# Nanobody design against eIF2B subunit alpha

The target was translation initiation factor eIF2B subunit alpha from *Caenorhabditis elegans*.

Target sequence: MVQESIISSFRGKLENDPSKSTSLATVETLLEVLDRSRATTVAEFQNELNQVVAALEKTDYSSTSIRSAADLFTRFTSLAPAALLDQEDFSQVLDLYRQRARSFIKNVRGSRAKISKCARLFFTHHMNILTHSYSKVVLETILDAHKSGYHLHVWVTESQPDASGKLVFEELKKNGVPTTLVLDSCVGYVMERIQAVLVGAEGVMETGGIINKIGTVNVCIIAKSRHVPVYVCAETIKFVREFPLNQADIPQEFKYRTSVIERNNLELEHPDVDYTAPEFLTLIITDVGAMKPEAVGEELIKMYI

Starting nanobody (VHH): QVQLQESGGGLVQAGGSLRLSCTTSGRTFSSYAFSWFRQAPGEEREFVGAISWSGGSIDYADSVKGRFTISRDNAKNTFYLQMNSLKTEDTAVYYCAADTRYYSGEFLDSTEYDYWGQGTQVTVSS

Predicted structure:
Amino acid sequence: MVQESIISSFRGKLENDPSKSTSLATVETLLEVLDRSRATTVAEFQNELNQVVAALEKTDYSSTSIRSAADLFTRFTSLAPAALLDQEDFSQVLDLYRQRARSFIKNVRGSRAKISKCARLFFTHHMNILTHSYSKVVLETILDAHKSGYHLHVWVTESQPDASGKLVFEELKKNGVPTTLVLDSCVGYVMERIQAVLVGAEGVMETGGIINKIGTVNVCIIAKSRHVPVYVCAETIKFVREFPLNQADIPQEFKYRTSVIERNNLELEHPDVDYTAPEFLTLIITDVGAMKPEAVGEELIKMYI
Amino acid sequence: QVQLQESGGGLVQAGGSLRLSCTTSGRTFSSYAFSWFRQAPGEEREFVGAISWSGGSIDYADSVKGRFTISRDNAKNTFYLQMNSLKTEDTAVYYCAADTRYYSGEFLDSTEYDYWGQGTQVTVSS
């Protein structure tokens, strides 16, 4: 009943706004829970959140993204001095949590603009950029540079099987950005014309590697071999405490939709994502600045303390 | 944690040149962006310039463009400020600063840096 209302609200956020990340929808949903909460202890409130998170993880959205966003939400909202936690009037503690949660969400909502501004530093005029998959932050970054007077030519892979690259192609053409749509298998064929690769991420791992749409690791290996820099645009809310070393280490919930896992129909080995090790990445451009992949671990420590 | 040490400051005549160095210890030098700031007596710290960890992106304050050059040598873990055509208004304590994050010029203010050196005095005589 209450969980069904929360799940419906969560789905509505994602269905009504295609640009909204699963991570942002998760923290917005948890703010609703916090706003309605009548918990009288930290333990009672934590149990409330844990039950909601478990329910969200049963949806057909990435449970790793949901869990990581929920962990960050909890840390940012629940950091209070021990003296305050012992007060008889727990409602003041909840109000502090609400204030912190709203501040956190405001910063998350502004992340794409901060990333776009930071990324301008790495553009030059008449630059050929290769991008793979649909990333709203990458799209916004390219459009921002275009409006700022950079004469870009954007090479967009089709990003099969979902063909999301066609959406990127159409949106860039609509905005007057010179754009060429290419087969995923043409990345090696075109790389010698490319000055930078610009991709998003589904998750940024503690090792500084990324999980992103299938085909990303191929793009990045080819770019590395041709000495083309690879820039990853990612909000810090997508940073996760995971240590994959290879493709087998990717959690199944990133690789496959929950409904696919439940049907056990994986015989074709069609994962949705792959893992790109940090050695193939040049910079991760985030809402808190651009950083080398090896700096991600330190930034995660600051976030989780 | 990174520790930063400036050197190369001193007294120089107007129109002269001076080269400042910032050396680092502890963590990997290539993981950080670096900036130079300066502070004249009684004034706030002023951005001088910044360099990305790759060396591919360099930004300067308008007051020093064309006169100052920033560079880095990753093999020596050293970050440089070459100052040419020095003016008396360049007199200040010069600080190097490091951050795991690197921002565009709009984001490069003193509050966004986690690590600072102790500073080195540059005095430009008339």

All structures and changes in binding described here were computed, not measured.

## CDR2 and the neighbouring loops

The first mutant carried F34→M/I58→T/D59→Y, in the binder's CDR1 and CDR2 (numbering is sequential along each chain). The starting design had no reliable placement on the target, so the old residues had no assignable contacts. Predicted affinity showed no departure from the start. The mutant's placement was just as uncertain, and the substitutions were dropped.

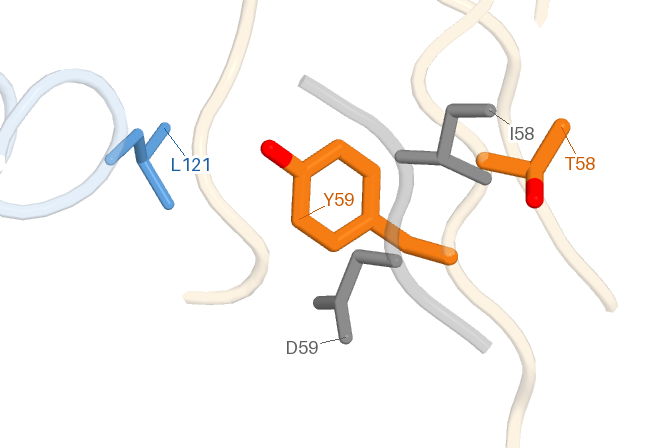
Binder D59→Y/I58→T with target L121, showing old side chains in gray, new ones in orange and target residues in blue. Only one of the repeated predictions is pictured each time, with dashes for its possible hydrogen bonds; the text follows the consensus of the predictions, so the two can differ.

The starting binder was next changed by I58→T/F107→W, at CDR2 and CDR3 positions with no established partners. What followed for modelled binding was no net effect. The larger ring and smaller CDR2 side chain did not settle the nanobody on a site, and neither was kept.

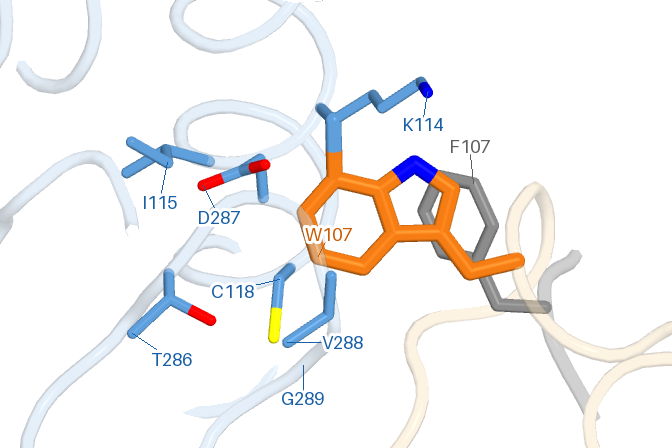
Binder F107→W with target K114, C118, D287, V288 and G289.

S110→P replaced a CDR3 serine whose contacts were likewise unknown. The computed verdict was neutral. Proline restricts the backbone, but any stiffening here produced no dependable binding mode, and the starting design remained the best so far.

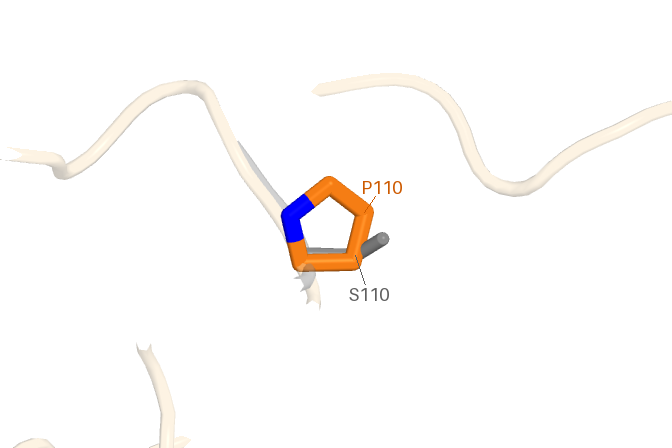
Binder S110→P, with the old binder overlaid on the new pose and no target residue near enough to draw.

## The CDR3 aromatics and their surroundings

R27→F/Y102→F/G105→A altered one CDR1 and two CDR3 residues, none with a defined contact. Under these substitutions, predicted binding was far better, and the mutant became the best design so far. The nanobody now had a credible position: its F102 lay against target L121, F122 and A290 and made a backbone-to-backbone hydrogen bond with A290. Binder F27 and A105 made no lasting contact.

Removing the tyrosine hydroxyl may have let the ring enter this nonpolar patch without burying a polar group. However, the other two substitutions could have shaped the loops, so the gain belonged to the three together.

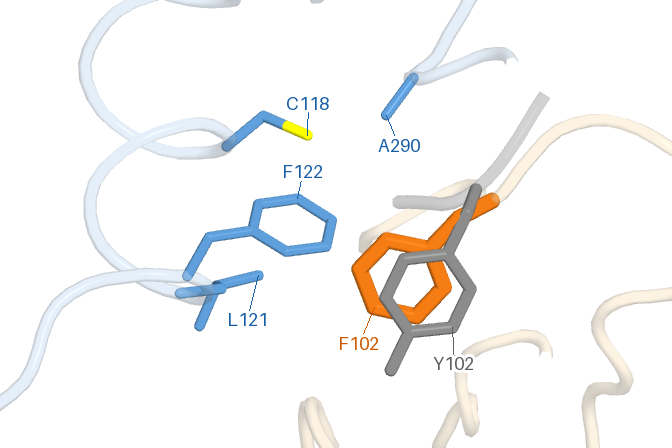
Binder Y102→F with target C118, L121, F122 and A290.

R101→I/F102→N/Y103→R replaced that phenylalanine and both its neighbours. Binder R101 had rested on target M291 and formed a salt bridge with E299, though close to the like charge of target K302. Binder Y103 had lain against target V288 and G289. Predicted affinity showed a steep decline from the best design so far. The mutant could no longer be placed reliably and was set aside. Losing two aromatic rings and a charge pair probably removed much of the anchorage, although the individual costs could not be separated.

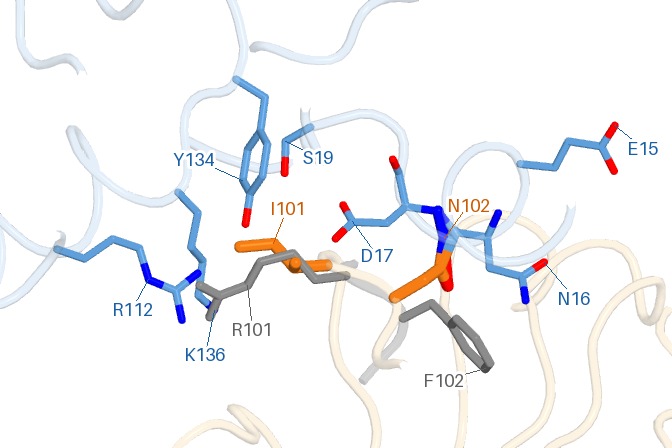
Binder R101→I/F102→N, with the old binder overlaid on the new pose, beside target E15, N16, D17, R112 and Y134.

The binder was then changed by S31→D/G56→D/I58→T/A105→G. Of the old residues, only I58 had reached the target, grazing its L121. What followed for modelled binding was a slight enhancement, and all four substitutions were carried forward. Binder T58 still grazed target L121, D31 just reached target K292, and D56 and G105 had no stable partners. Binder F107 also shifted, gaining target K117 while leaving C118, D287 and V288. An acid near a lysine or a more flexible CDR3 might account for the small gain, but neither was tested alone.

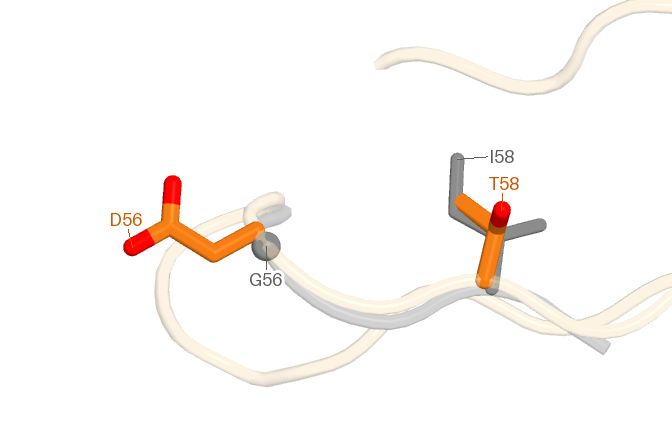
Binder G56→D/I58→T, with no target residue near enough to draw.

## CDR3 beside the target's K114–F122 helix

In F34→M/S104→P, the old phenylalanine had made no consistent target contact, and the serine had only brushed target L121. The computed verdict was neutral, and the best design so far stood. Binder P104 sat against target C118 and L121, while binder D31 formed a salt bridge with target K292. The proline appeared to fit, but the added contacts brought no evident benefit.

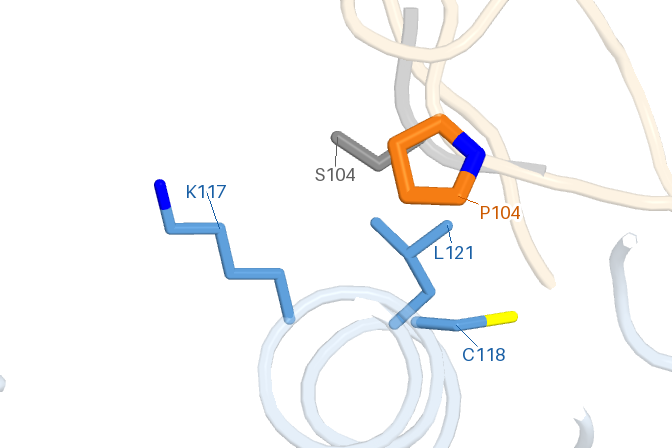
Binder S104→P with target K117, C118 and L121.

D31→Y/F102→V/Y103→L/S104→M changed both light and close contacts. Binder D31 and S104 had skimmed target K292 and L121, respectively. Binder F102 had engaged target L121, F122 and the A290 backbone, and Y103 had leaned on target V288. Under these substitutions, predicted binding was far worse. No trustworthy pose remained, and the mutant was discarded. The new CDR3 side chains were all nonpolar, which suggested that shape mattered as well as hydrophobicity, though any of the four changes could have contributed.

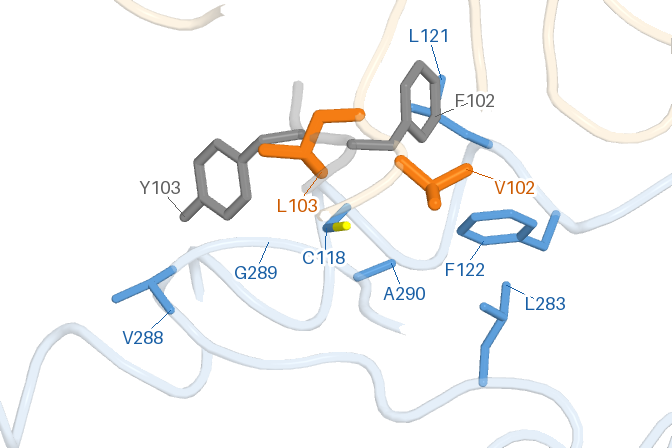
Binder F102→V/Y103→L with target L121, F122, L283, V288 and A290.

S104→L changed only the serine at the edge of target L121. Predicted affinity fell far below that of the best design so far, and the leucine was not kept. It had nonetheless packed against target K117, C118 and L121, so the contacts alone did not explain the loss. One possibility is that a bulky side chain between loop and helix compromised the fit of the rest of CDR3.

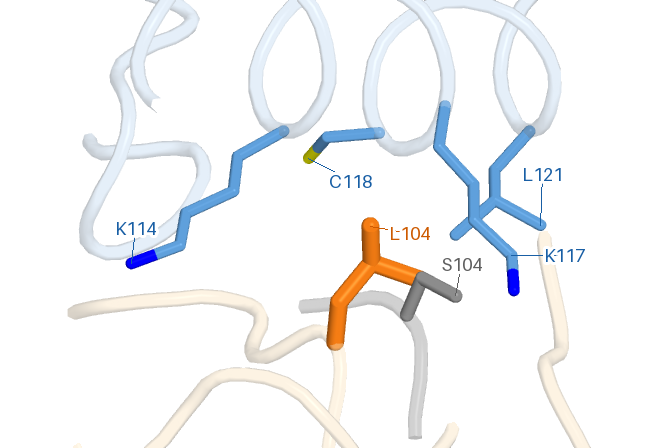
Binder S104→L with target K114, K117, C118 and L121.

The binder was next changed by S104→P/G105→A, replacing the same lightly engaged serine and a glycine with no steady partner. What followed for modelled binding was probably impairment, and the pair was not adopted. Binder P104 again met target C118 and L121, but target K117 lost both its salt bridge with binder E106 and its packing with binder F107. Proline had been tolerated beside glycine, and alanine beside serine, so the two together may have left the loop too constrained.

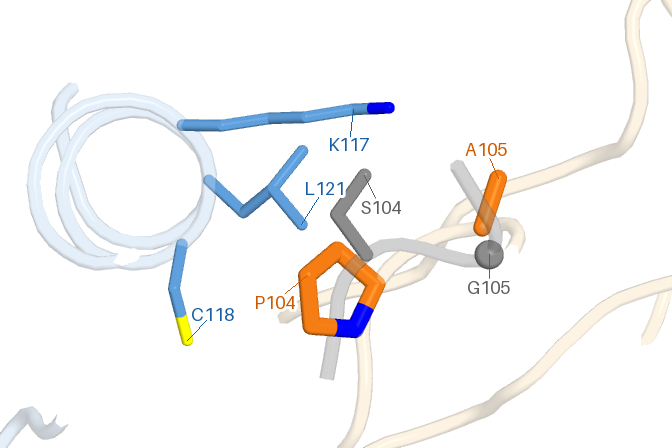
Binder S104→P/G105→A with target K117, C118 and L121.

F102→H/Y103→R/F107→D put polar or charged groups at three aromatic positions. Binder F102 had occupied the target's L121/F122 patch, Y103 had touched target V288, and F107 had lain along target K114 and K117. The computed verdict was a large loss, and the substitutions were dropped. The nanobody no longer had a well-defined site. Although aspartate might seem a match for two lysines, the combined result suggested that this surface depended on nonpolar packing that the new side chains could not supply.

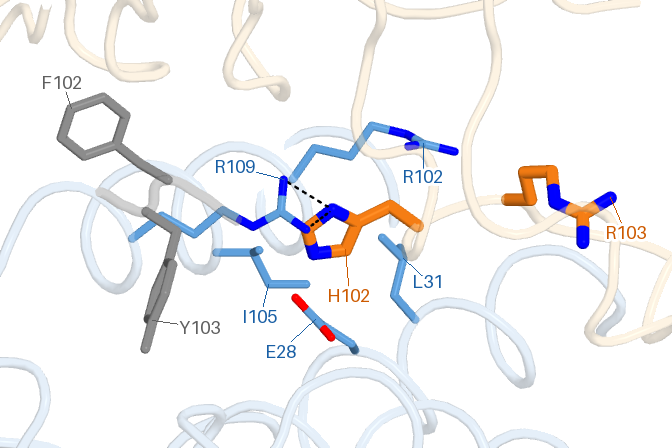
Binder F102→H/Y103→R, with the old binder overlaid on the new pose, beside target E28, L31, R102, I105 and R109.

## The wider CDR2 and CDR3 surface

F34→M/D56→Y/T100→R/S104→P/F107→W spanned all three loops. Binder F34 and D56 had lacked stable contacts, T100 and S104 had grazed target A290 and L121, respectively, and F107 had rested on target K114 and K117. Under these substitutions, predicted binding was better, and the mutant became the best design so far.

Binder Y56 packed against target F122, R100 formed a salt bridge with target E298, and P104 met target K117, C118 and L121. Binder W107 reached from the target's helix, at K114 and C118, across to its D287, V288 and G289. Binder D31 also gained a salt bridge with target K292, while Y103 left target V288.

Because F34→M/S104→P had been neutral, the gain probably involved the other three substitutions, perhaps in concert with the proline. The added charge pair and broader aromatic coverage were both plausible causes. Tryptophan at binder position 107 had not rescued the starting design, so any benefit from it seemed to depend on the other changes.

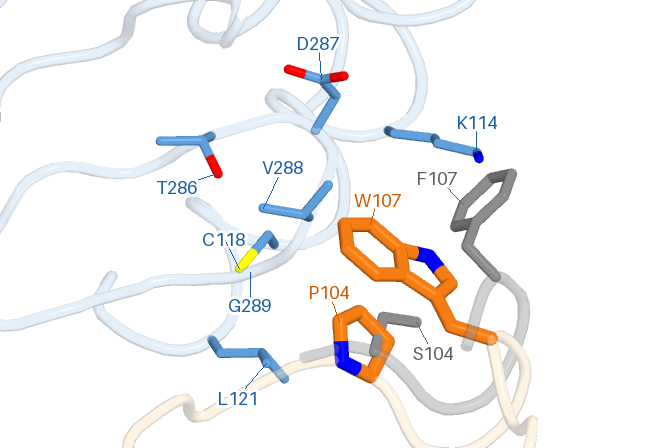
Binder S104→P/F107→W with target K114, C118, L121, D287, V288 and G289.

S35→L/Y56→D replaced a serine without a regular target contact and the tyrosine lying on target F122. Predicted affinity showed no real departure from the best design so far, which was retained. Neither new residue engaged the target steadily, and the salt bridge between binder D31 and target K292 disappeared. Unless the leucine compensated indirectly, that bridge and the tyrosine's packing probably contributed little.

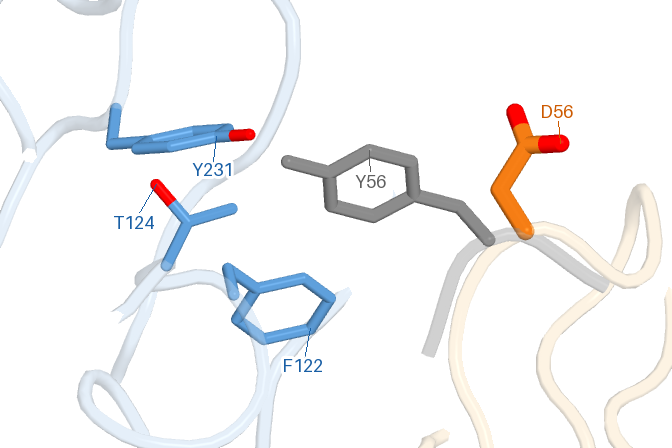
Binder Y56→D with target F122, T124 and Y231.

The binder was changed by P104→M, removing the proline that sat against target K117, C118 and L121. What followed for modelled binding was severe impairment, and the proline stayed. This substitution alone left the nanobody without a reliable pose. Together with the leucine result, it suggested that the position accepted compact residues such as serine and proline but had little room for longer ones.

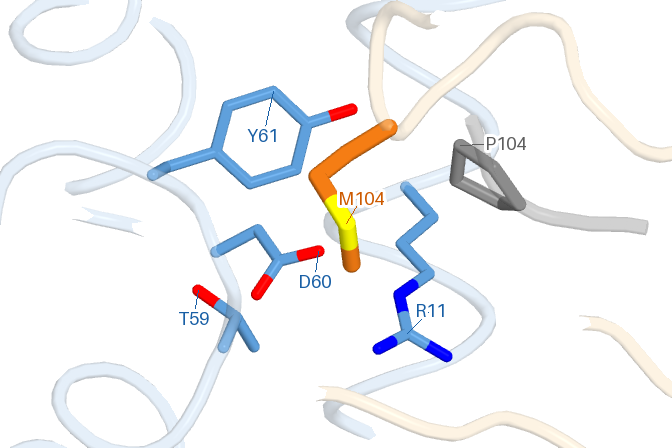
Binder P104→M, with the old binder overlaid on the new pose, beside target R11, T59, D60 and Y61.

## The interface as a whole

The best design overall was the F34→M/D56→Y/T100→R/S104→P/F107→W mutant, which also inherited F27, D31, T58 and F102. Its predicted binding was far better than that of the start, and its interface was modelled with moderate confidence.

Final sequence: QVQLQESGGGLVQAGGSLRLSCTTSGFTFSDYAMSWFRQAPGEEREFVGAISWSGYSTDYADSVKGRFTISRDNAKNTFYLQMNSLKTEDTAVYYCAADRRFYPGEWLDSTEYDYWGQGTQVTVSS

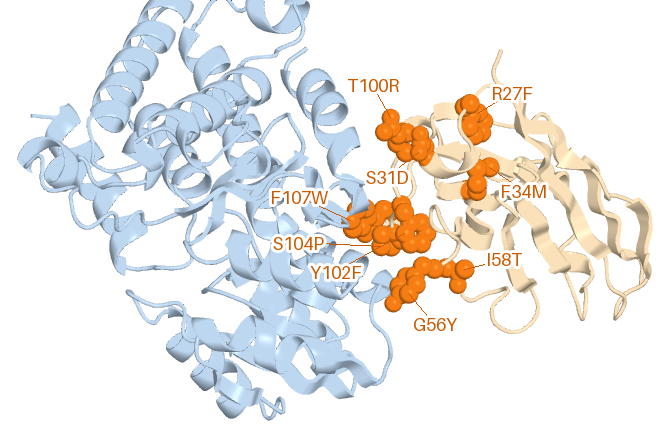
The final complex, with the target in pale blue, the binder in pale orange and side chains that differ from the start as orange spheres.

The predictions favored a binder that covered the target's C118, L121 and F122 and its neighbouring V288–M291 strand with aromatic side chains. At the centre, binder F102 combined nonpolar packing with a backbone hydrogen bond to target A290. Binder Y103 lay on target G289, and W107 bridged helix and strand. In CDR2, the unchanged W53 contacted target F122, L283 and A290–K292, while binder S57 hydrogen-bonded to the backbone of target L121.

Around this core, the favored design paired binder R100 and R101 with target E298 and E299, although neither arginine was tested alone. The contacts of binder D31 and Y56 appeared more dispensable.

The clearest single-position preference was for a compact residue, serine or proline, at binder position 104, with glycine probably the safer neighbour after proline. The predictions argued against leucine or methionine at 104, and against replacing the aromatic pair at 102 and 103 with polar, charged or smaller aliphatic residues.